# Mutating a nanobody against Palpitomonas bilix profilin

The target is profilin from Palpitomonas bilix: MNSWKKLLVERLIEEDGAKGAVIWGLDGSVCACAGMSGSEAEFMEVDRVLEDPAEAKLRGVFLNGERFTVLSAPSGQCLKAICGDVVLTAAKSRTTIIAAMHTVSSDKLITTSGKGAEELAQELRESDC

Our starting nanobody, numbered sequentially along its chain: QVQLVESGGGSVQAGGSLRLSCAASGYTDTILTVGWFRQAPGKEREGVAALATFGGRTYYADSVKGRFTVSLDNAKNTVYLQMNSLKPEDTALYYCAAGRRFRADRIFKGDYDYWGQGTQVTVSA

Computed backbone of the complex, before any changes:
Amino acid sequence: MNSWKKLLVERLIEEDGAKGAVIWGLDGSVCACAGMSGSEAEFMEVDRVLEDPAEAKLRGVFLNGERFTVLSAPSGQCLKAICGDVVLTAAKSRTTIIAAMHTVSSDKLITTSGKGAEELAQELRESDC
Amino acid sequence: QVQLVESGGGSVQAGGSLRLSCAASGYTDTILTVGWFRQAPGKEREGVAALATFGGRTYYADSVKGRFTVSLDNAKNTVYLQMNSLKPEDTALYYCAAGRRFRADRIFKGDYDYWGQGTQVTVSA
């Protein structure tokens, strides 16, 4: 098992409760995934949104046939979007894009939805990754 | 579970050098930081040096900058501390530590999850 898969499972699935997650390299290669396939289409859409948040706020985020409404997309580094009861979080480091999906609950919305992806991306940025 | 075993401690005269080693075993895949701490008799354990396992960024306490170098050999799962220009005030029990989270702004014992038993360094005047 590669180090990316262990990080994904421990930090995003087990600790943060994501129902699906993926770590991509900036070229769209899948470093690790679980519960999400990390397809080229998923990567391109998330990358599009991070590169142009204003356009994504107008148009939405389209993943696997569903339209997510953008809740927050500051600075091209982070994205939070929602479709029904599913929240998509994406965060970018110098070398990766990390995405996770969570099912909304009142406790999760208040404290923890997407925190794992954001924290891991920030820790990687601080280590120059 | 991660196990850490330090070696390389000993006695040296001021101005001398030592290299400490820390062999890591177990579930090391999620370790994001490794570091060295030291504790002199009657004092608090203090951070000496740390290294991010992704990216390789290093951090040093002001008291050791320019004299100590931390490094990691991933193939051997071994962390090193090269200590040059040693001073009597460097005398301490040196601990290797590993953590699952990374902080760029400090070397603080509370950020580390796994610890070795320590290796003694004694620097005589």
């Amino acid at each position: 098992m590669n180090s990316w898969k262990k990080l994904l499972v421990e930090r995003l699935i087990e600790e943060d409760g994501a129902k699906g997650a993926v770590i991509w390299g900036l070229d769209g290669s899948v470093c690790a995934c679980a519960g999400m396939s990390g397809s080229e289409a998923e990567f391109m859409e998330v990358d599009r949104v991070l590169e142009d948040p204003a356009e994504a706020k107008l148009r939405g985020v389209f993943l696997n046939g569903e339209r997510f409404t953008v809740l927050s997309a500051p600075s091209g580094q982070c994205l939070k979007a929602i479709c029904g009861d599913v929240v998509l979080t994406a965060a970018k480091s110098r070398t990766t894009i990390i995405a996770a999906m969570h099912t909304v609950s009142s406790d999760k919305l208040i404290t923890t939805s997407g925190k794992g992806a954001e924290e891991l991306a920030q820790e990687l940025r601080e280590s120059d990754c | 579970q991660v196990q850490l075993v330090e070696s390389g401690g000993g006695s040296v005269q001021a101005g001398g050098s030592l290299r400490l080693s820390c062999a890591a075993s177990g579930y090391t895949d999620t370790i994001l930081t490794v570091g060295w701490f030291r504790q002199a008799p009657g004092k608090e354990r203090e951070g000496v040096a740390a290294l991010a396992t992704f990216g390789g960024r290093t951090y040093y306490a002001d008291s050791v900058k320019g004299r100590f170098t931390v490094s990691l050999d991933n193939a051997k799962n071994t962390v090193y501390l090269q200590m040059n220009s040693l001073k009597p005030e460097d005398t301490a029990l040196y601990y290797c530590a590993a953590g699952r989270r990374f902080r760029a702004d400090r070397i603080f014992k509370g950020d580390y999850d796994y610890w070795g038993q320590g290796t003694q360094v004694t620097v005589s005047a």

Every structure and binding outcome here is a computational prediction, not a measurement.

## D29E/F102S

D29E/F102S is expected to enhance affinity over the start. In CDR1, E29 stays against profilin's S3 and K6, adding a backbone hydrogen bond to S3 and a salt bridge to K6. In CDR3, the small S102 still hydrogen-bonds to target E123 but gives up the ring's contacts with E126 and S127. The binder's salt bridges to target E15 also disappear. We cannot credit either mutation alone, so both enter our template, the best design so far.

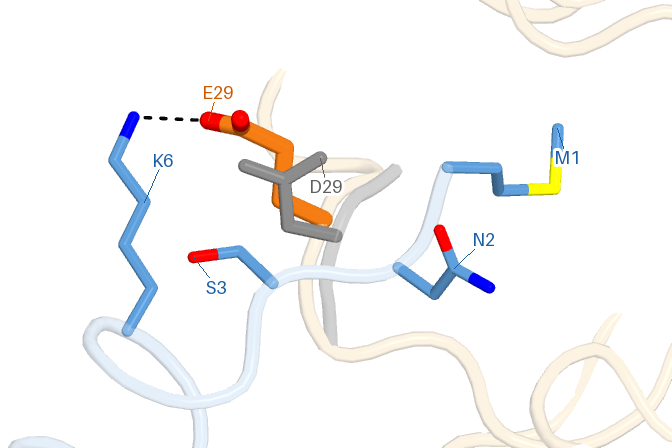
D29E near target M1, N2, S3 and K6, with the old side chain gray, the new one orange and target residues blue. The close-ups each come from a single predicted structure, whose polar contacts are dashed; the description keeps to bonds found in a majority of the models.

## Y27H/R100Y/D105T

Y27H/R100Y/D105T scores far below the template, and the complex cannot be modelled reliably. In the template, Y27 hydrogen-bonds to profilin's E10 and R100 pairs with its charge, while D105 has no consistent partner. Disturbing both links to that helical glutamate may be the cost.

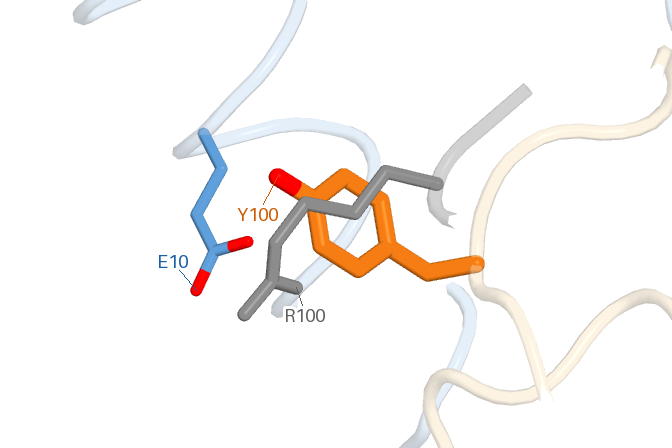
R100Y beside target E10.

## T33L/S102F

We expect T33L/S102F to reduce affinity sharply, with no trustworthy binding mode. T33 in CDR1 has no stable contact to lose, and F102 restores a residue that fitted against profilin at the start. The contacts do not explain this result.

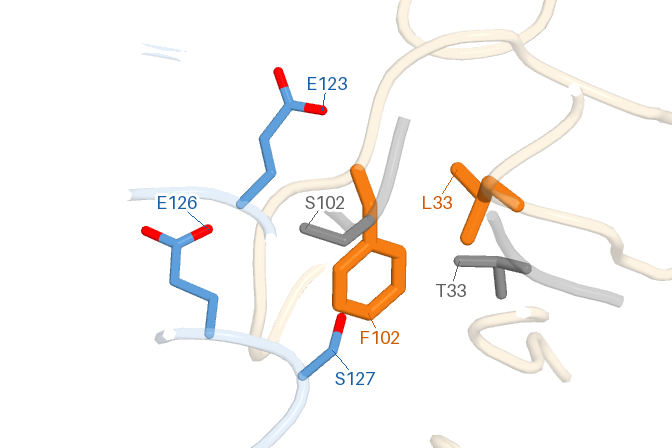
S102F and T33L, with target E123, E126 and S127.

## R100Y/S102T

R100Y/S102T also lands far below the template, its placement uncertain. Tyrosine cannot reproduce R100's salt bridge to target E10, and threonine adds a branch where S102 meets target E123. Both R100Y designs fare badly, which suggests a role for the arginine without isolating it.

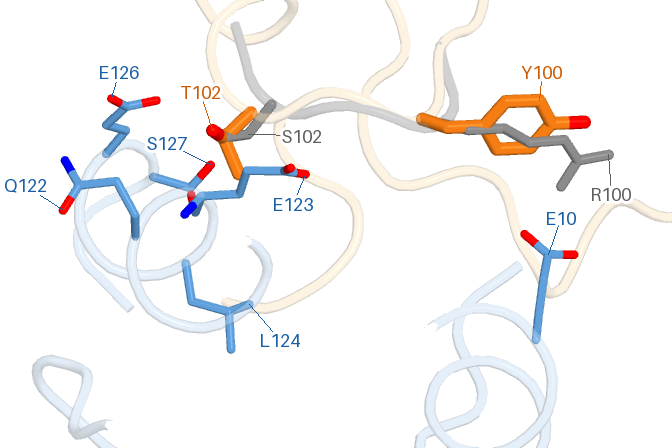
S102T and R100Y laid onto the template's pose, near target E10, E123, E126 and S127.

## V34M/G99A

V34M/G99A is expected to enhance affinity. V34 in CDR1 only grazes profilin's M1, whereas the longer, flexible methionine settles against it. A99 makes no lasting contact, though it might stiffen CDR3. Elsewhere, binder I31 leaves M1, but L32 gains target E123, R57 forms a salt bridge to target D128, and Y59 bonds to the backbone of target E126. We carry both mutations forward.

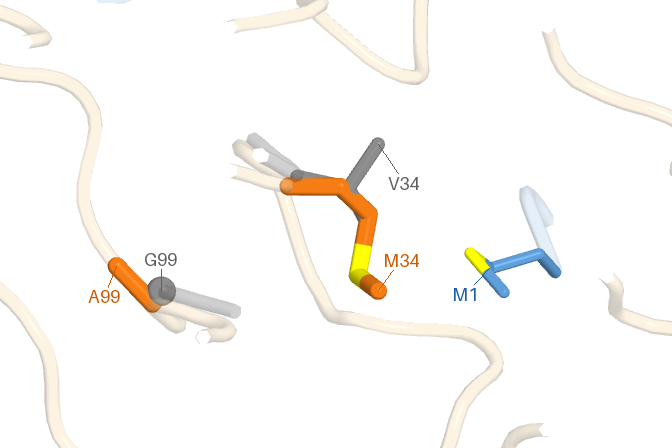
V34M and G99A, with target M1.

## R57K/S102F

R57K/S102F scores far below this new template and yields no dependable complex. R57 in CDR2 bonds to the backbone of profilin's E126, rests on S127 and pairs with D128. Lysine keeps the charge but perhaps not that geometry. Meanwhile, phenylalanine removes the hydroxyl of S102, which now hydrogen-bonds to target S127.

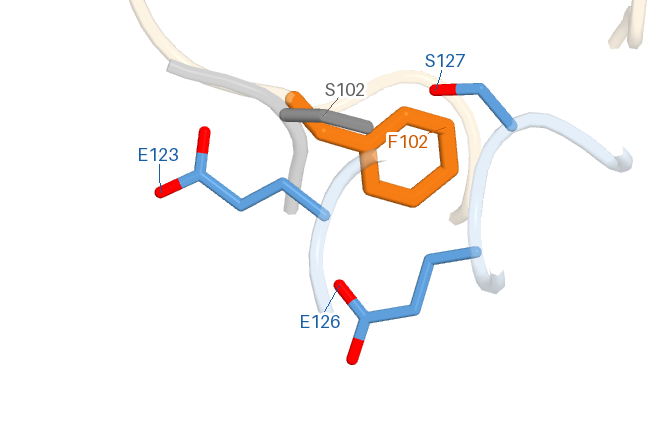
S102F beside target E123, E126 and S127.

## F54I/G55P

With F54I/G55P, predicted affinity falls steeply and the pose is unresolved. F54 in CDR2 covers profilin's N2, S3, W4 and L7, a partly hydrophobic patch that suits a broad ring. Isoleucine may cover it less well, while proline could strain the loop where G55 brushes target C129.

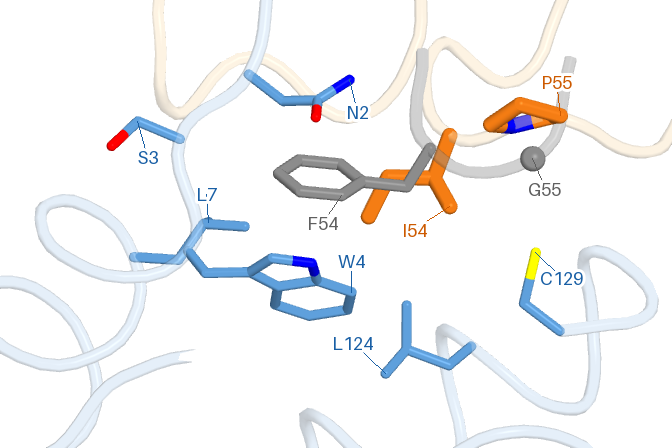
F54I and G55P, with target N2, S3, W4, L7, L124 and C129.

## R57A/R101H

R57A/R101H is expected to reduce affinity greatly, leaving no credible pose. Despite lying near target R11, the template's R101 forms salt bridges with target E119 and E123. Histidine is shorter and mostly neutral, and A57 cannot pair with target D128, so the design probably loses charge complementarity in both loops.

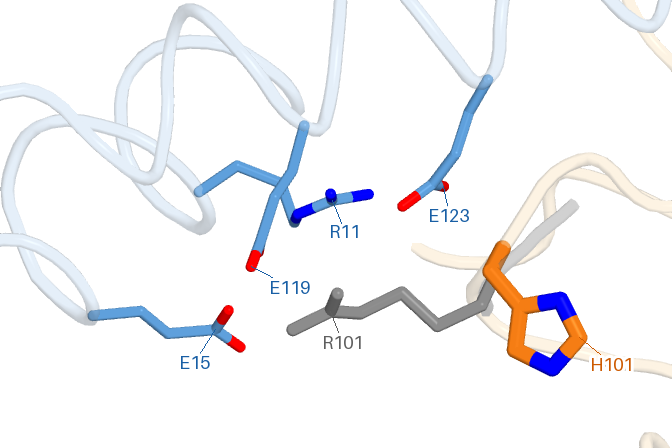
R101H laid onto the template's pose, among target R11, E15, E119 and E123.

## E29D/R57L

E29D/R57L scores far below the template, and here we have a pose to examine. D29 keeps the salt bridge to profilin's K6 and adds hydrogen bonds to the backbone of M1 and N2. L57 still touches target S127 and D128, but loses the E126 hydrogen bond and the D128 salt bridge. That makes R57L the likelier cause.

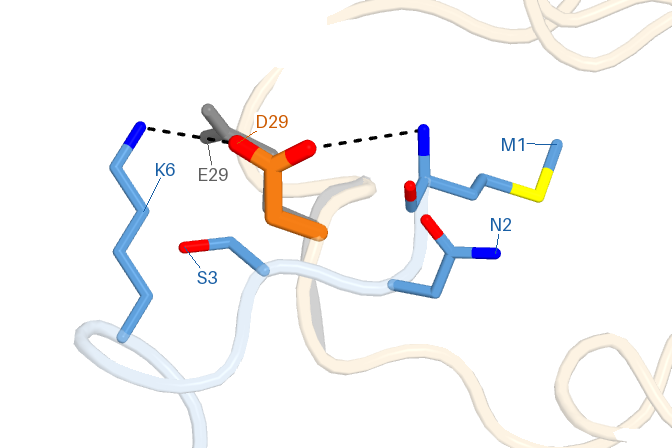
E29D near target M1, N2, S3 and K6.

## E29D/S102F

For E29D/S102F we expect a large reduction in affinity, and no pose is convincing. Both mutations restore starting residues. Aspartate has just proved able to reach target K6, so suspicion falls on replacing S102 and its bond to target S127, at least in this template.

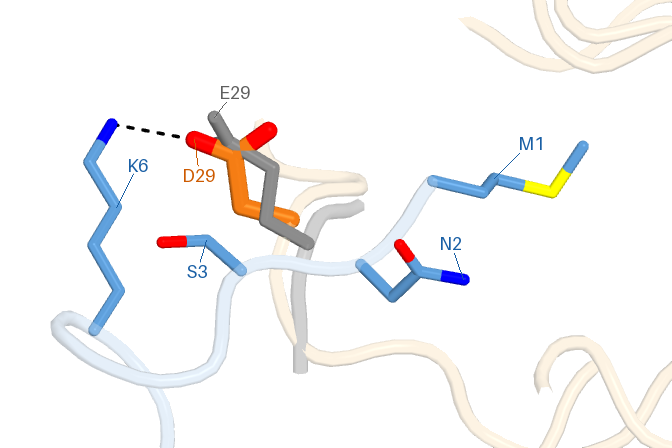
E29D with target M1, N2, S3 and K6.

## E29D/L32M/S102F

E29D/L32M/S102F likewise scores far below the template. The added mutation changes L32, which bridges profilin's L7 and E123 from CDR1. Methionine preserves its hydrophobic character, but without a reliable complex we learn only that it does not rescue the other two.

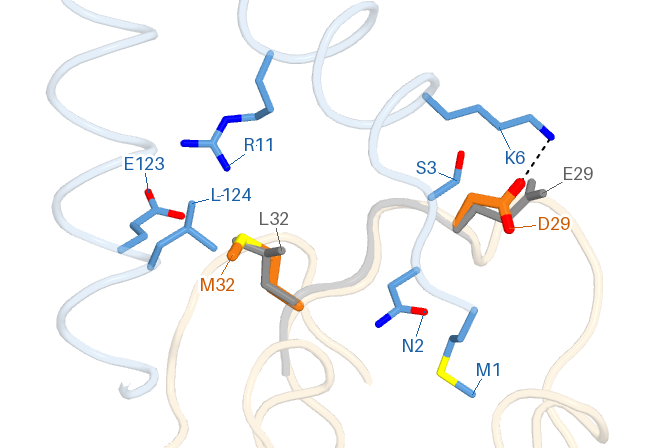
E29D and L32M, with target S3, K6, R11, E123 and L124.

## G55I/R57N

G55I/R57N is expected to reduce affinity substantially, with the binder's position left in doubt. Isoleucine brings branched bulk to where G55 skims profilin's C129, and neutral asparagine cannot keep R57's salt bridge to target D128. Either could unsettle CDR2.

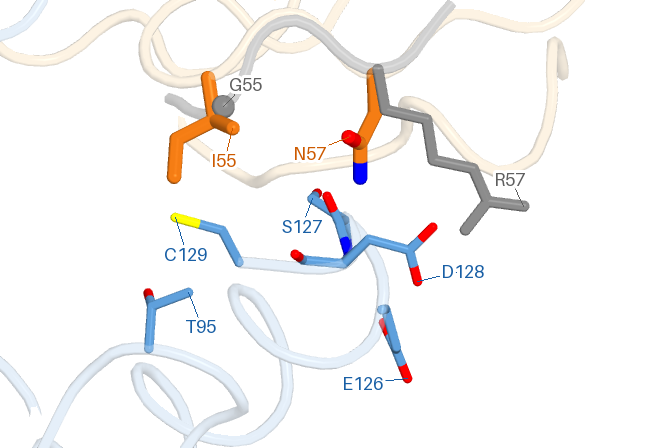
R57N and G55I laid onto the template's pose, by target E126, S127, D128 and C129.

## L32N/R101M

Far below the template is where L32N/R101M scores, again without a settled pose. Asparagine puts a polar amide where L32 meets target L7. Methionine keeps much of R101's length but none of the charge that pairs with target E119 and E123. Both look like chemical mismatches.

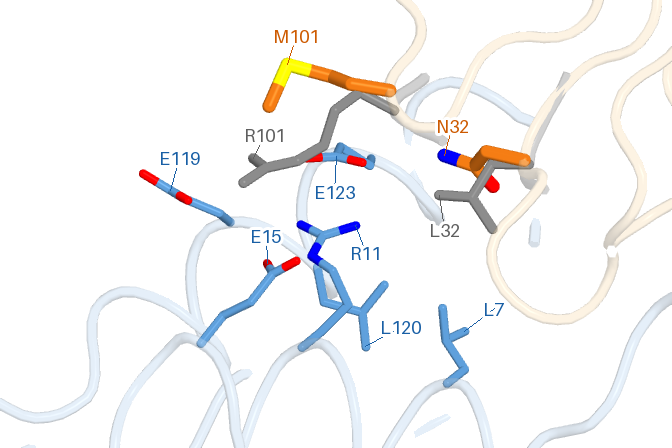
R101M and L32N laid onto the template's pose, near target L7, R11, E119 and E123.

## A52P/R57S

A52P/R57S is expected to reduce affinity markedly. P52 sits more closely against profilin's S127 than alanine does, but S57 offers only a hydrogen bond to target D128 in place of arginine's wider network. Binder R106 also lets go of target E126 and S127. These losses seem to outweigh the closer fit.

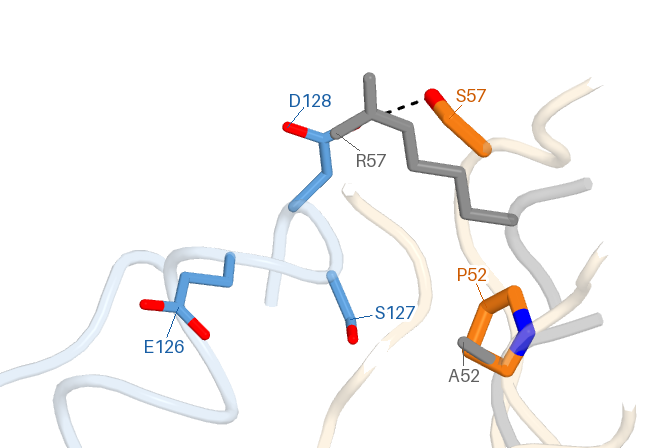
R57S and A52P beside target E126, S127 and D128.

## E29N/L32R/S102R

E29N/L32R/S102R scores far below the template, and no clear complex emerges. N29 lacks the charge that pairs with target K6, R32 brings a charge toward hydrophobic target L7, and R102 is much larger than the serine beside target E123. Adding arginines near an acidic helix is apparently not enough.

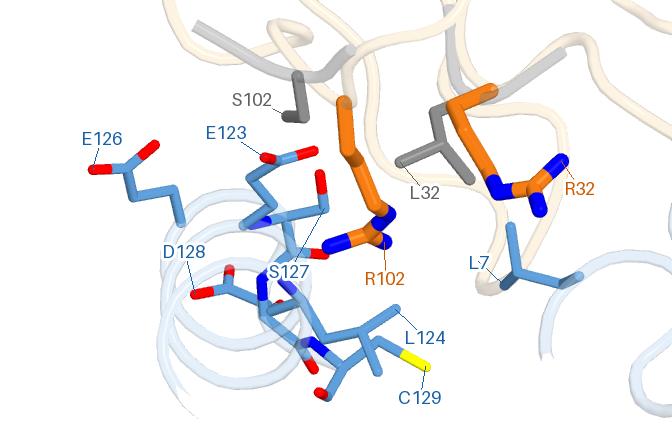
L32R and S102R laid onto the template's pose, near target L7, E123, E126 and S127.

## T33L/G55S/S102F

T33L/G55S/S102F is expected to enhance affinity greatly. S55 hydrogen-bonds to the backbone of profilin's S127 and rests against C129, which glycine hardly reached. F102 keeps a backbone bond to target E123 and lies across E126 and S127, while binder A104 gains a backbone bond to E126. L33, like threonine, stays out of steady reach of the target. R57 loses its hydrogen bond and salt bridge, merely touching target D128.

Recall that T33L/S102F scored poorly earlier. This design differs from that one by G55S and V34M/G99A, so context matters. Perhaps S55 gives CDR2 an alternative anchor that accommodates the ring at 102. All three mutations join the template.

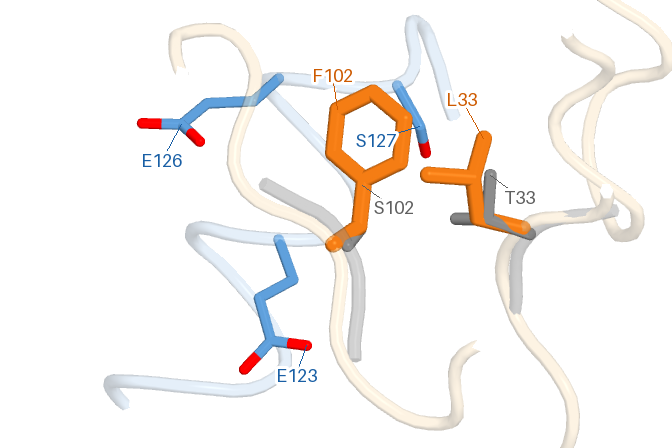
S102F and T33L, with target E123, E126 and S127.

## F54V/S55N/R57L

F54V/S55N/R57L scores far below the updated template, with no secure placement. Valine shrinks the side chain covering target W4 and L7, asparagine may not reproduce S55's bond to target S127, and leucine removes the positive charge near target D128. Again a smaller residue at 54 accompanies a loss, though never as a lone mutation.

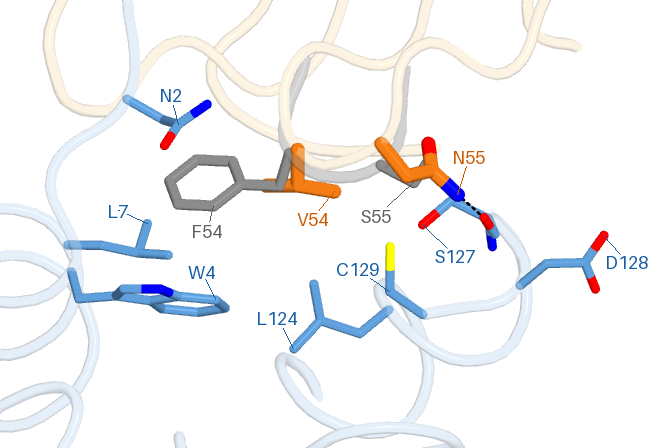
F54V and S55N, with target W4, L7, S127, D128 and C129.

## E29D/L32M/G110L

E29D/L32M/G110L scores about level with the template. D29 retains the salt bridge to profilin's K6, and M32 trades target L7 for L120 and L124 while keeping E123. Position 110 in CDR3 has no regular contact either way, and binder T53 loses touch with target M1. The mutations appear tolerated together, but we keep the template.

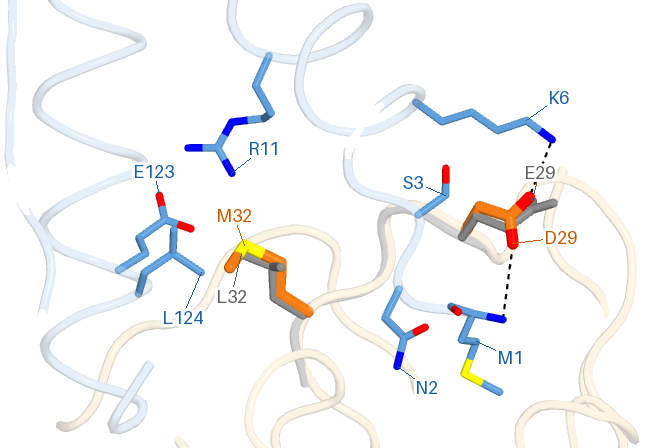
E29D and L32M, with target S3, K6, R11, E123 and L124.

## What this profilin asks of a binder

The best design carries D29E/T33L/V34M/G55S/G99A, with F102 restored. It scores far above the start, and its predicted interface is confident.

Its sequence is: QVQLVESGGGSVQAGGSLRLSCAASGYTETILLMGWFRQAPGKEREGVAALATFSGRTYYADSVKGRFTVSLDNAKNTVYLQMNSLKPEDTALYYCAAARRFRADRIFKGDYDYWGQGTQVTVSA

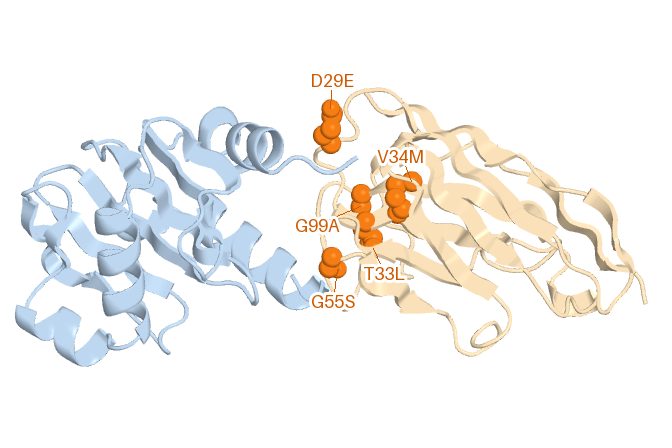
The final complex, with profilin pale blue, the nanobody pale orange and side chains that differ from the start as orange spheres.

The predictions favor a binder that holds both ends of profilin's chain. At the N-terminal end, they favor an acidic residue at binder position 29 for target K6, T30 bonding to target E10, and an aromatic ring at 54 over target W4 and L7. Target M1 is cradled by binder M34, T53 and framework L72, N74 and N77. Position 32 suits a hydrophobic leucine or methionine between the target's helices.

At the C-terminal end, they favor arginine at 101 for target E119 and E123, along with nearby E15, and a small hydrogen-bonding serine at 55 for target S127. Phenylalanine at 102 suits target E126 and S127, but its benefit depends on the surrounding sequence. Arginines at 57 and 100 are worth keeping, since every design replacing them scores far lower, even though neither forms a salt bridge in the final model.

The predictions argue against shrinking F54, neutralizing R101, making position 32 polar, or putting proline or a bulky residue at 55. Because every design changes several residues, these preferences remain inferences about combinations.